User: The target is a ParA family protein from Tardiphaga.

Target sequence: MSTFILVGSKGGAGRSASGVVLATGLAAIGLRPLHLQLTLSGIRPVIALAEDVPFSTTWLPEETATPDAIRRAIEAHPECRTVVIDMTRRTVWDLALNDPRAAVLLPMRRAAHEIETAVQDYRDYFVHRTQVGASHHSRPRSICLLPITWPEELSAGDIASKIARFDPAGSKSTAPSLLMPGIPELSRDDLDDLINGSKFCCSRIINDAAINIARAATQLIR

Starting minibinder: MSEEEIEELKEEAEDMKHDLGQVMIVALEKAGEPEKAKKLAELFDDDPEKFVEVFQELYKRVKKDMGEPIQKLYDEFMEVEKKLQ

Predicted starting complex, target first:
């Protein structure tokens, strides 16, 4: 089962919709996703999804979301072919260390602090993978930055150049991988429709981006 | 070796260079030498033979702190590179 793990999607408008956008795109291309979100502090789901979203939904309290609990939640949905694990922390990315069908996505807006944090998370993933002795021979790159609300006219090279300005130790050969295209600008109405709506609604611009992002994400996974 | 096998090894080598680059940047920053991390990363593209020489010297400086896991990753990378030569 193909698994996409979103790290850093909590808080901040636009970032919190990234998992819903991906699930929407996966559904549109027929991959029957499960959107599994982890709650903050075990109170209730962070995202109030409409009942008519085009994908299966579930949630787990963060404090009980062990790898086994996540696996059991996924197994309760045997009709799903993909899973989006949303609102997660670094500890969940261990699911991707030895699973060739799992990838980590790091949502990142065009702000210095978010770029710096995403680059640091990206590097810390490789450090962690190396320290725990995960195999480096068996996997393509399984972690990408996911641009949020970057100008649509920017190419991957343009975005990489802007990231490099906040990564003084890096070079072209160590530049973090990007998932392209990114998520376009989300209006307040777009956010309300995606993550607070009583009825699911997705603008054509957002729906087209979701499909393209889902196609790109599935190419990360062999 | 078939052309498909050669291409797979090249992809593996590129992935391992990327992995090494990330780990060495973090290790050298912890050692207080971020300028050398940048230089090492630039050599991946500009001068692969010089990269090997510089990496071996920098590794001696960081191996105390990140030891066996980095050594294992480096040894695996060198084995793949040897097969491509």
């Amino acid at each position: 089962m193909s698994t996409f793990i979103l790290v850093g999607s909590k808080g901040g408008a636009g970032r919190s919709a990234s998992g819903v956008v991906l699930a929407t795109g996966l559904a549109a291309i027929g991959l029957r996703p499960l959107h599994l979100q982890l709650t903050l502090s075990g109170i209730r789901p962070v995202i109030a999804l409409a009942e008519d979203v085009p994908f299966s939904t579930t949630w787990l309290p963060e404090e009980t979301a062990t790898p086994d609990a996540i696996r059991r939640a996924i197994e309760a949905h045997p009709e799903c072919r993909t899973v989006v694990i949303d609102m997660t922390r670094r500890t969940v990315w261990d699911l991707a260390l030895n699973d060739p069908r799992a990838a980590v996505l790091l949502p990142m807006r065009r702000a210095a602090h978010e770029i710096e944090t995403a680059v640091q998370d990206y590097r810390d993933y490789f450090v962690h993978r190396t320290q725990v002795g995960a195999s480096h021979h068996s996997r393509p790159r399984s972690i990408c930055l996911l641009p949020i609300t970057w100008p649509e006219e920017l190419s991957a090279g343009d975005i990489a150049s802007k990231i490099a300005r906040f990564d003084p130790a890096g070079s072209k050969s160590t530049a973090p991988s990007l998932l392209m295209p990114g998520i376009p600008e989300l209006s307040r109405d777009d956010l309300d429709d995606l993550i607070n709506g009583s009825k699911f609604c997705c603008s054509r611009i957002i729906n087209d981006a979701a499909i393209n992002i889902a196609r790109a994400a599935t190419q990360l996974i062999r | 070796m078939s052309e498909e096998e050669i291409e797979e090894l090249k992809e593996e080598a590129e992935d391992m260079k990327h992995d090494l680059g990330q780990v060495m940047i973090v290790a050298l920053e912890k050692a207080g030498e971020p300028e050398k991390a940048k230089k090492l990363a630039e050599l991946f593209d500009d001068d692969p033979e010089k990269f090997v020489e510089v990496f071996q010297e920098l590794y001696k400086r960081v191996k105390k702190d990140m030891g066996e896991p980095i050594q294992k990753l480096y040894d695996e990378f060198m084995e793949v590179e040897k097969k491509l030569q």

Advisor: All structures and changes in binding discussed here are predictions, not measurements.

User: What does D15→L/V23→P/E42→F do to the binder?

Advisor: Originally, D15 forms a salt bridge with target R141, V23 rests against target F126 and V127, and E42 grazes target S171. The mutant ranks far lower, with no reliable bound arrangement. Proline may disrupt the binder's first helix, though the other replacements could contribute.

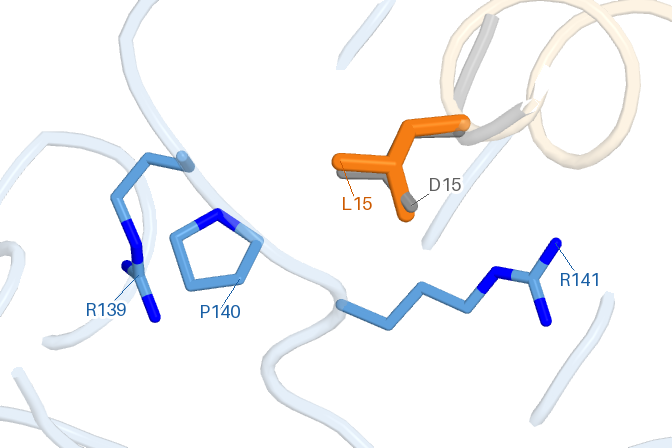
D15→L is overlaid on the earlier pose near target R139, P140 and R141, with the old side chain gray, the new one orange and target residues blue. Only one of the repeated predictions is pictured each time, with dashes for its possible hydrogen bonds; the text counts only contacts that most of the models share.

User: What about Q22→N?

Advisor: Q22, in the first helix, contacts target Y122, R123 and F126 and hydrogen-bonds to R123 and the T174 backbone. Computed binding goes up, making this the best design so far. N22 keeps both bonds, while binder K38 and D45 gain bonds to the backbone of target P168 and K172, respectively. The shorter amide may let the neighboring helix settle closer.

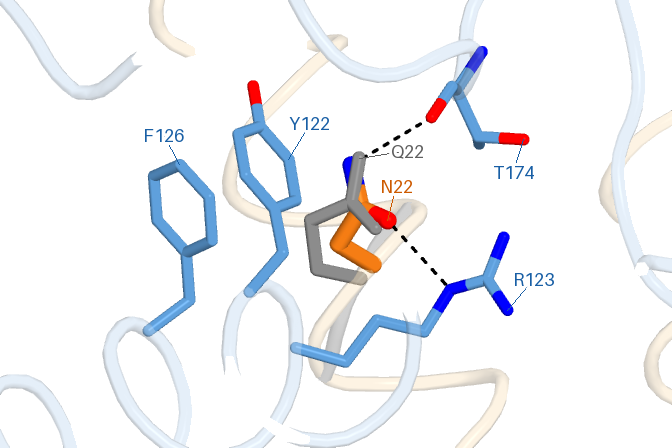
Q22→N is shown with target Y122, R123, F126 and T174.

User: How does L73→Y fare?

Advisor: L73, in the fourth helix, only skims target T130, H136 and R139. The modelled interaction gets weaker. Tyrosine leans on H136, but binder K38 and D45 each lose a hydrogen bond to the target backbone, suggesting that the larger ring shifts the binder.

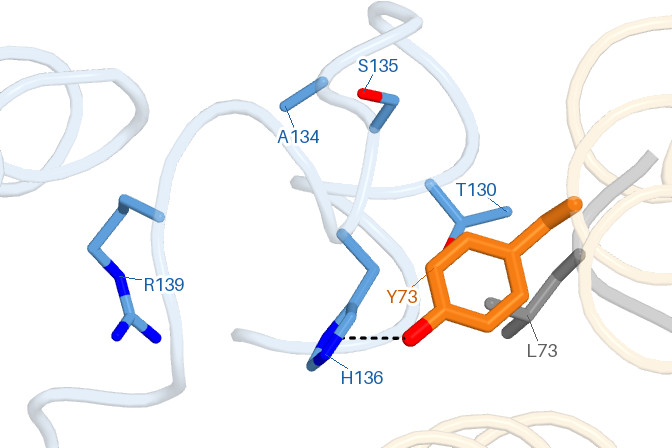
L73→Y appears beside target T130, H136 and R139.

User: And G67→E/I70→S, in the same helix?

Advisor: G67 has no lasting target contact, and I70 just brushes target T130. Computed binding goes down sharply, and no dependable pose emerges. Such sparse contacts do not explain the result, although a small polar serine might undermine the binder's own packing.

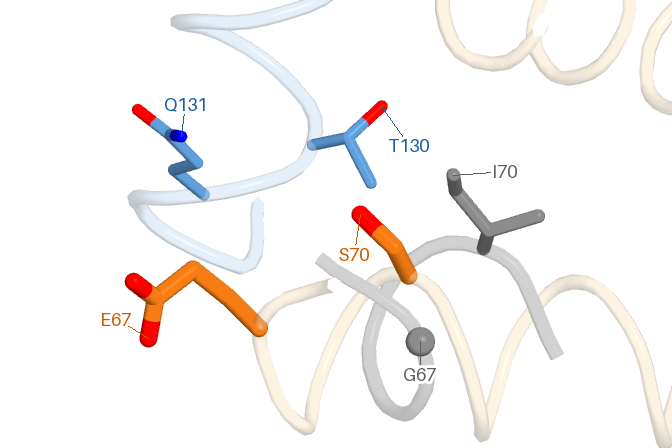
G67→E and I70→S are drawn with target T130 and Q131.

User: What if G67→E is paired with L73→Y?

Advisor: G67 makes no steady contact, while L73 lightly touches target T130, H136 and R139. This mutant ranks far lower. Y73 meets T130 and H136, E67 finds no partner, and binder K38 loses its bond to target P168. The drop exceeds that of tyrosine alone, so glutamate seems to add a cost in this combination.

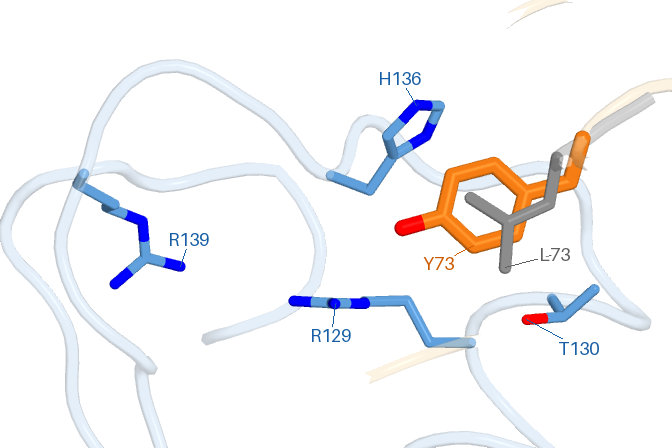
L73→Y is shown among target R129, T130, H136 and R139.

User: What happens with N22→M/E68→K?

Advisor: N22 hydrogen-bonds to target R123 and the T174 backbone, whereas E68 has no regular target partner. The modelled interaction gets much weaker. Methionine lies against target Y122, R123, F126 and T174 but cannot make the amide's bonds, a plausible cause of the loss. K68 also lacks a partner, though its reversed charge could matter.

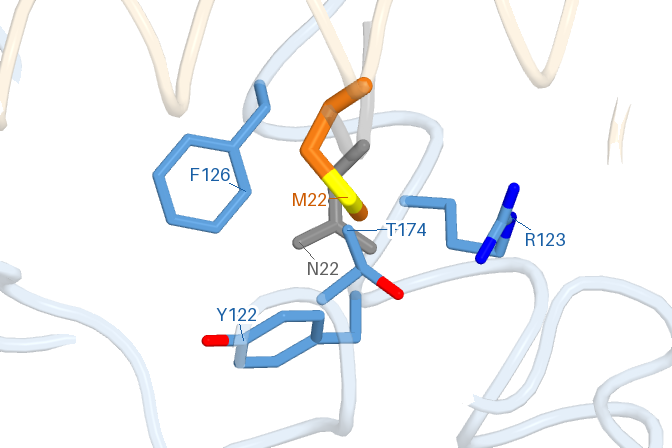
N22→M appears with target Y122, R123, F126 and T174.

User: How about D19→E/K38→I/E76→D?

Advisor: D19 touches target F126 and forms salt bridges with R129 and R139. K38 bonds to the backbone of target P168, and E76 grazes target H136. The mutant ranks higher, and all three replacements carry forward.

E19 retains F126 and R129, I38 makes nonpolar contact with target P168 and A169, and D76 stays peripheral. Binder A41, F44 and D45 add contacts with target S171 and T174. A snugger second helix may explain the gain, but no single replacement can be credited.

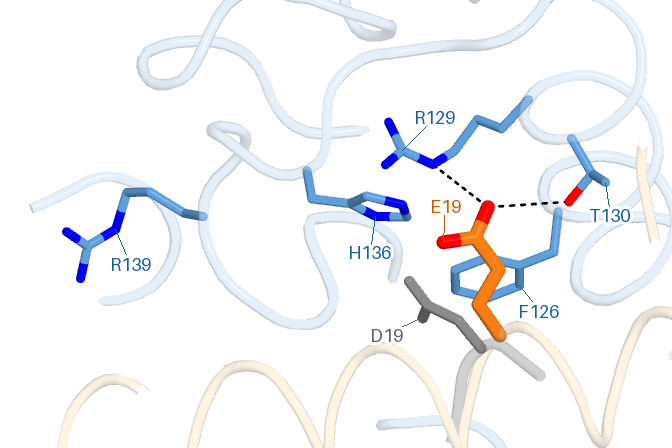
D19→E is drawn near target F126, R129, H136 and R139.

User: What does I25→S do?

Advisor: I25, in the first helix, nestles against target R123, A169 and T174. Computed binding goes down relative to the best design so far. Serine hydrogen-bonds to R123 but gives up the other two contacts, so nonpolar bulk probably suits this spot better than an extra polar bond.

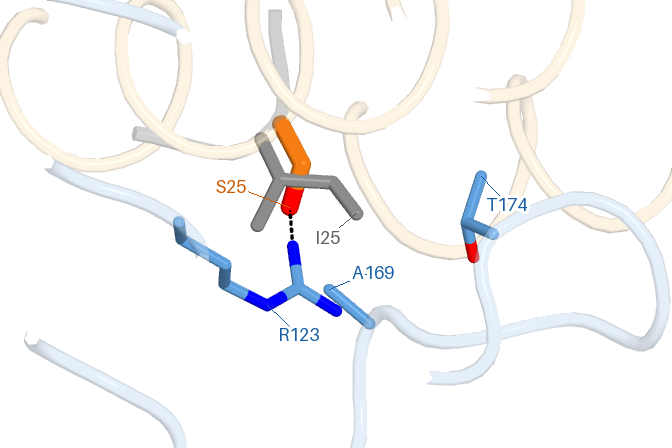
I25→S is shown with target R123, A169 and T174.

User: And D45→K/P69→F?

Advisor: D45 contacts target S171 and hydrogen-bonds to K172 and S173, while P69 sits against target T130 and Q131. The mutant ranks far lower and cannot be placed with confidence. Lysine cannot accept hydrogen bonds as aspartate does, and phenylalanine may crowd the target helix, so either could be responsible.

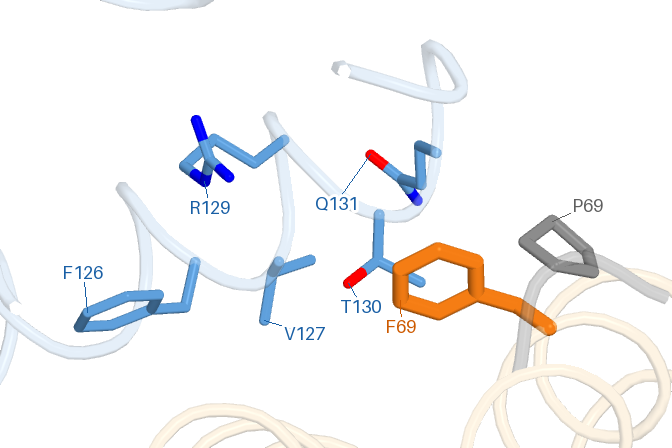
P69→F is overlaid on the earlier pose near target V127, T130 and Q131.

User: What comes of H18→W/N22→Q?

Advisor: H18 fits among target Y122, F126, R141 and T174, hydrogen-bonding to Y122, R141 and the S173 backbone. N22 bonds to target R123 and T174. The modelled interaction gets much weaker. Tryptophan keeps most of the packing but none of histidine's hydrogen bonds, which probably hurts. Q22 preserves both of its position's bonds, yet glutamine already ranks below asparagine in the earlier comparison.

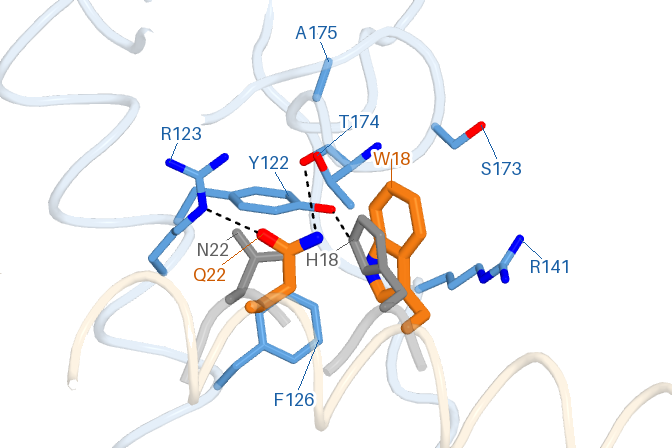
H18→W and N22→Q appear with target Y122, R123, F126, R141 and T174.

User: How does D15→N/V26→Y compare?

Advisor: In the best design so far, D15 touches target P140, and V26 lies against target R123 and V127. Computed binding goes down. N15 still meets P140, but Y26 keeps only V127. The ring may be too large for valine's place, or removing a negative charge near the target's arginines may be costly.

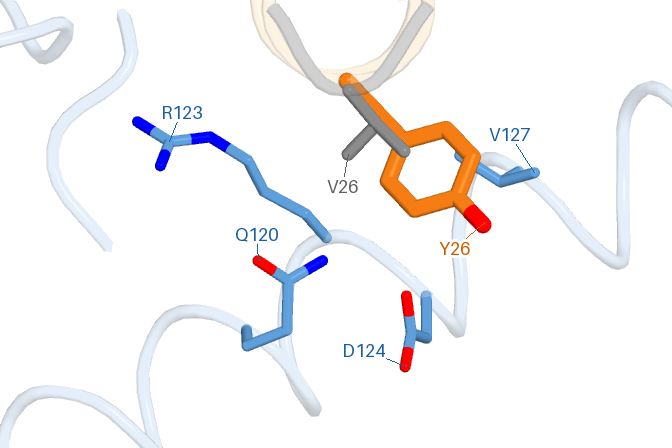
V26→Y is drawn beside target Q120, R123, D124 and V127.

User: What about G21→Q/F44→N/I70→K?

Advisor: G21 brushes target T174, F44 rests on target S173 and T174, and I70 skims target T130. This mutant ranks far lower, and its placement is uncertain. Making two hydrophobic residues polar could loosen the helical bundle, while glutamine may not fit glycine's space.

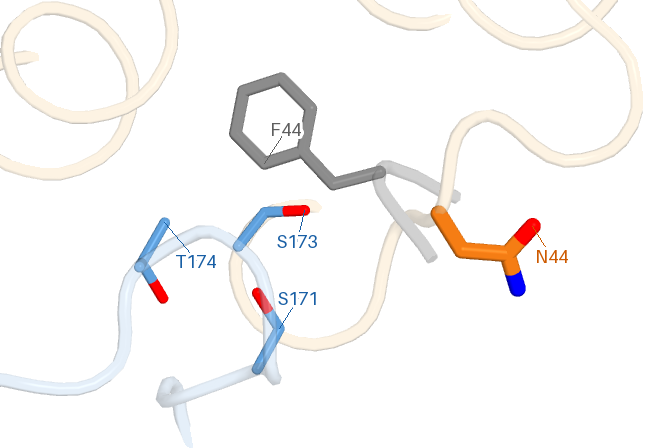
F44→N is overlaid on the earlier pose beside target S171, S173 and T174.

User: What is the effect of I38→K/G67→E?

Advisor: I38 contacts target P168 and A169, and G67 still has no steady partner. The modelled interaction gets stronger, so this becomes the best design so far. The restored lysine hydrogen-bonds to the P168 backbone again, although some second-helix packing disappears. That bond may help, but E67, which makes no lasting target contact, could also act indirectly.

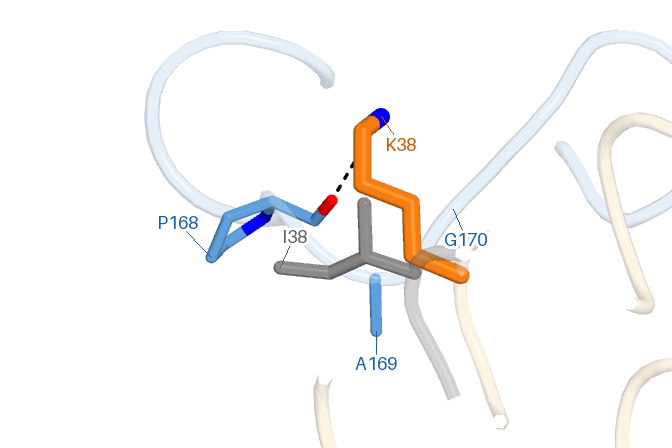
I38→K is shown with target P168, A169 and G170.

User: And E19→D/I70→S?

Advisor: E19 touches target F126, forms a salt bridge with R129 and hydrogen-bonds to H136, while I70 grazes target T130. Computed binding goes down steeply, leaving no trustworthy pose. Aspartate has less reach, but earlier designs accommodate it, which casts more suspicion on serine.

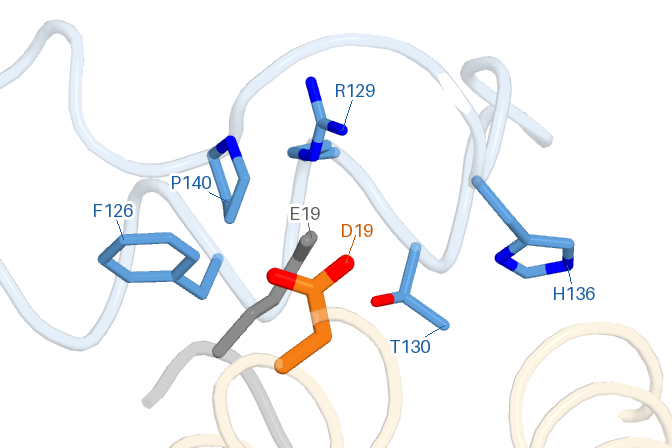
E19→D appears near target F126, R129, T130 and H136.

User: What does L73→Y do in this background?

Advisor: Here L73 only brushes target T130. The mutant ranks lower. Tyrosine reaches target H136, and binder P69 gains contact with target Q131, so the contacts do not explain the decline. The ring may fit the binder itself less comfortably than leucine.

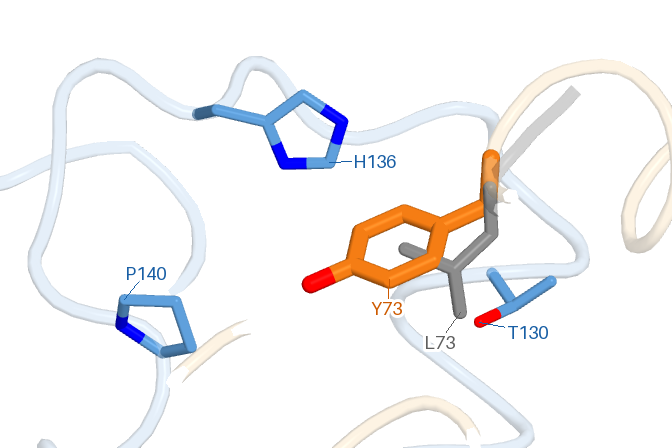
L73→Y is drawn with target T130, H136 and P140.

User: How about E12→A/A37→K/D45→T?

Advisor: E12 hydrogen-bonds to target H137, A37 skims target A169, and D45 bonds to target K172 and S173. The modelled interaction gets much weaker. K37 leans on A169, but A12 and T45 lose steady contact, and binder K38 and A41 also lose hydrogen bonds. Releasing polar links to two target loops probably outweighs the added packing.

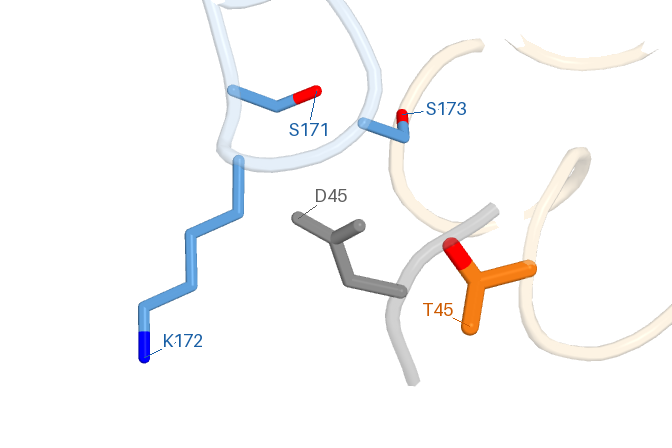
D45→T is shown beside target S171, K172 and S173.

User: What does I70→S do alone?

Advisor: I70 makes only glancing contact with target T130. Computed binding goes down sharply. Serine still grazes T130, but binder V23 loses that residue, and K38 and A41 lose their bonds to target P168 and S171. These distant effects suggest that isoleucine supports the binder's shape. This replacement could also account for the drops in both double mutants containing it.

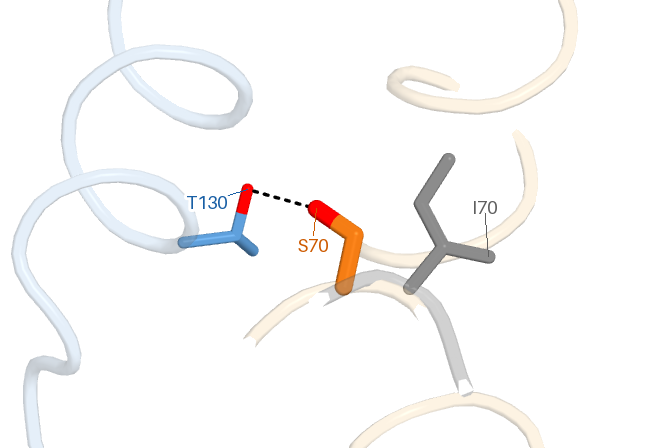
I70→S appears next to target T130.

User: Which design ranks highest overall?

Advisor: It carries D19→E/Q22→N/G67→E/E76→D, with position 38 back to its original lysine. It ranks far higher than the start, and its interface is predicted with confidence.

Final sequence: MSEEEIEELKEEAEDMKHELGNVMIVALEKAGEPEKAKKLAELFDDDPEKFVEVFQELYKRVKKDMEEPIQKLYDDFMEVEKKLQ

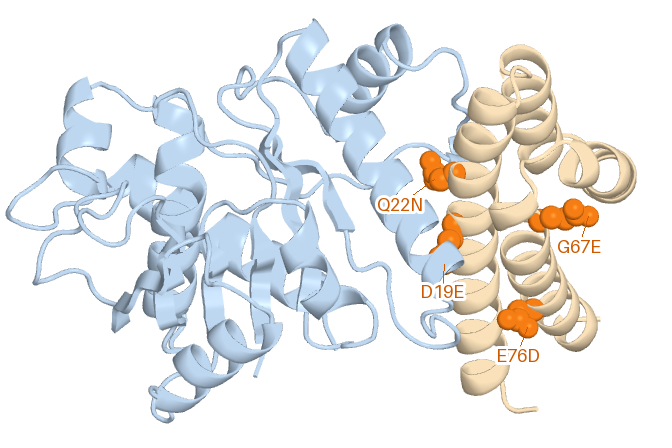
The whole final complex shows the target in pale blue and the binder in pale orange, with side chains that differ from the start as orange spheres.

User: What does this target want from a binder?

Advisor: The predictions favor a first helix that combines well-placed polar groups with moderate nonpolar bulk. The clearest preferences are a short amide at binder position 22, bonding to target R123 and T174, and isoleucine at 25. Binder V23 and V26 cover target V127, H18 bonds to target Y122 and S173, and the acidic E12, D15 and E19 meet target H137, R141 and R129, respectively.

On the second helix, the favored design holds the target loop from P168 to S173 through hydrogen bonds from K38, D45 and the A41 backbone, with F44 packed alongside. Support for these positions comes from contacts and combined replacements, so their individual importance is less certain.

The predictions also favor keeping binder I70 and L73, despite their slight contact with the target. They argue against serine at 25 or 70 and tyrosine at 73, and more tentatively against proline within the first helix or giving up the hydrogen bonds at 18, 22 and 45.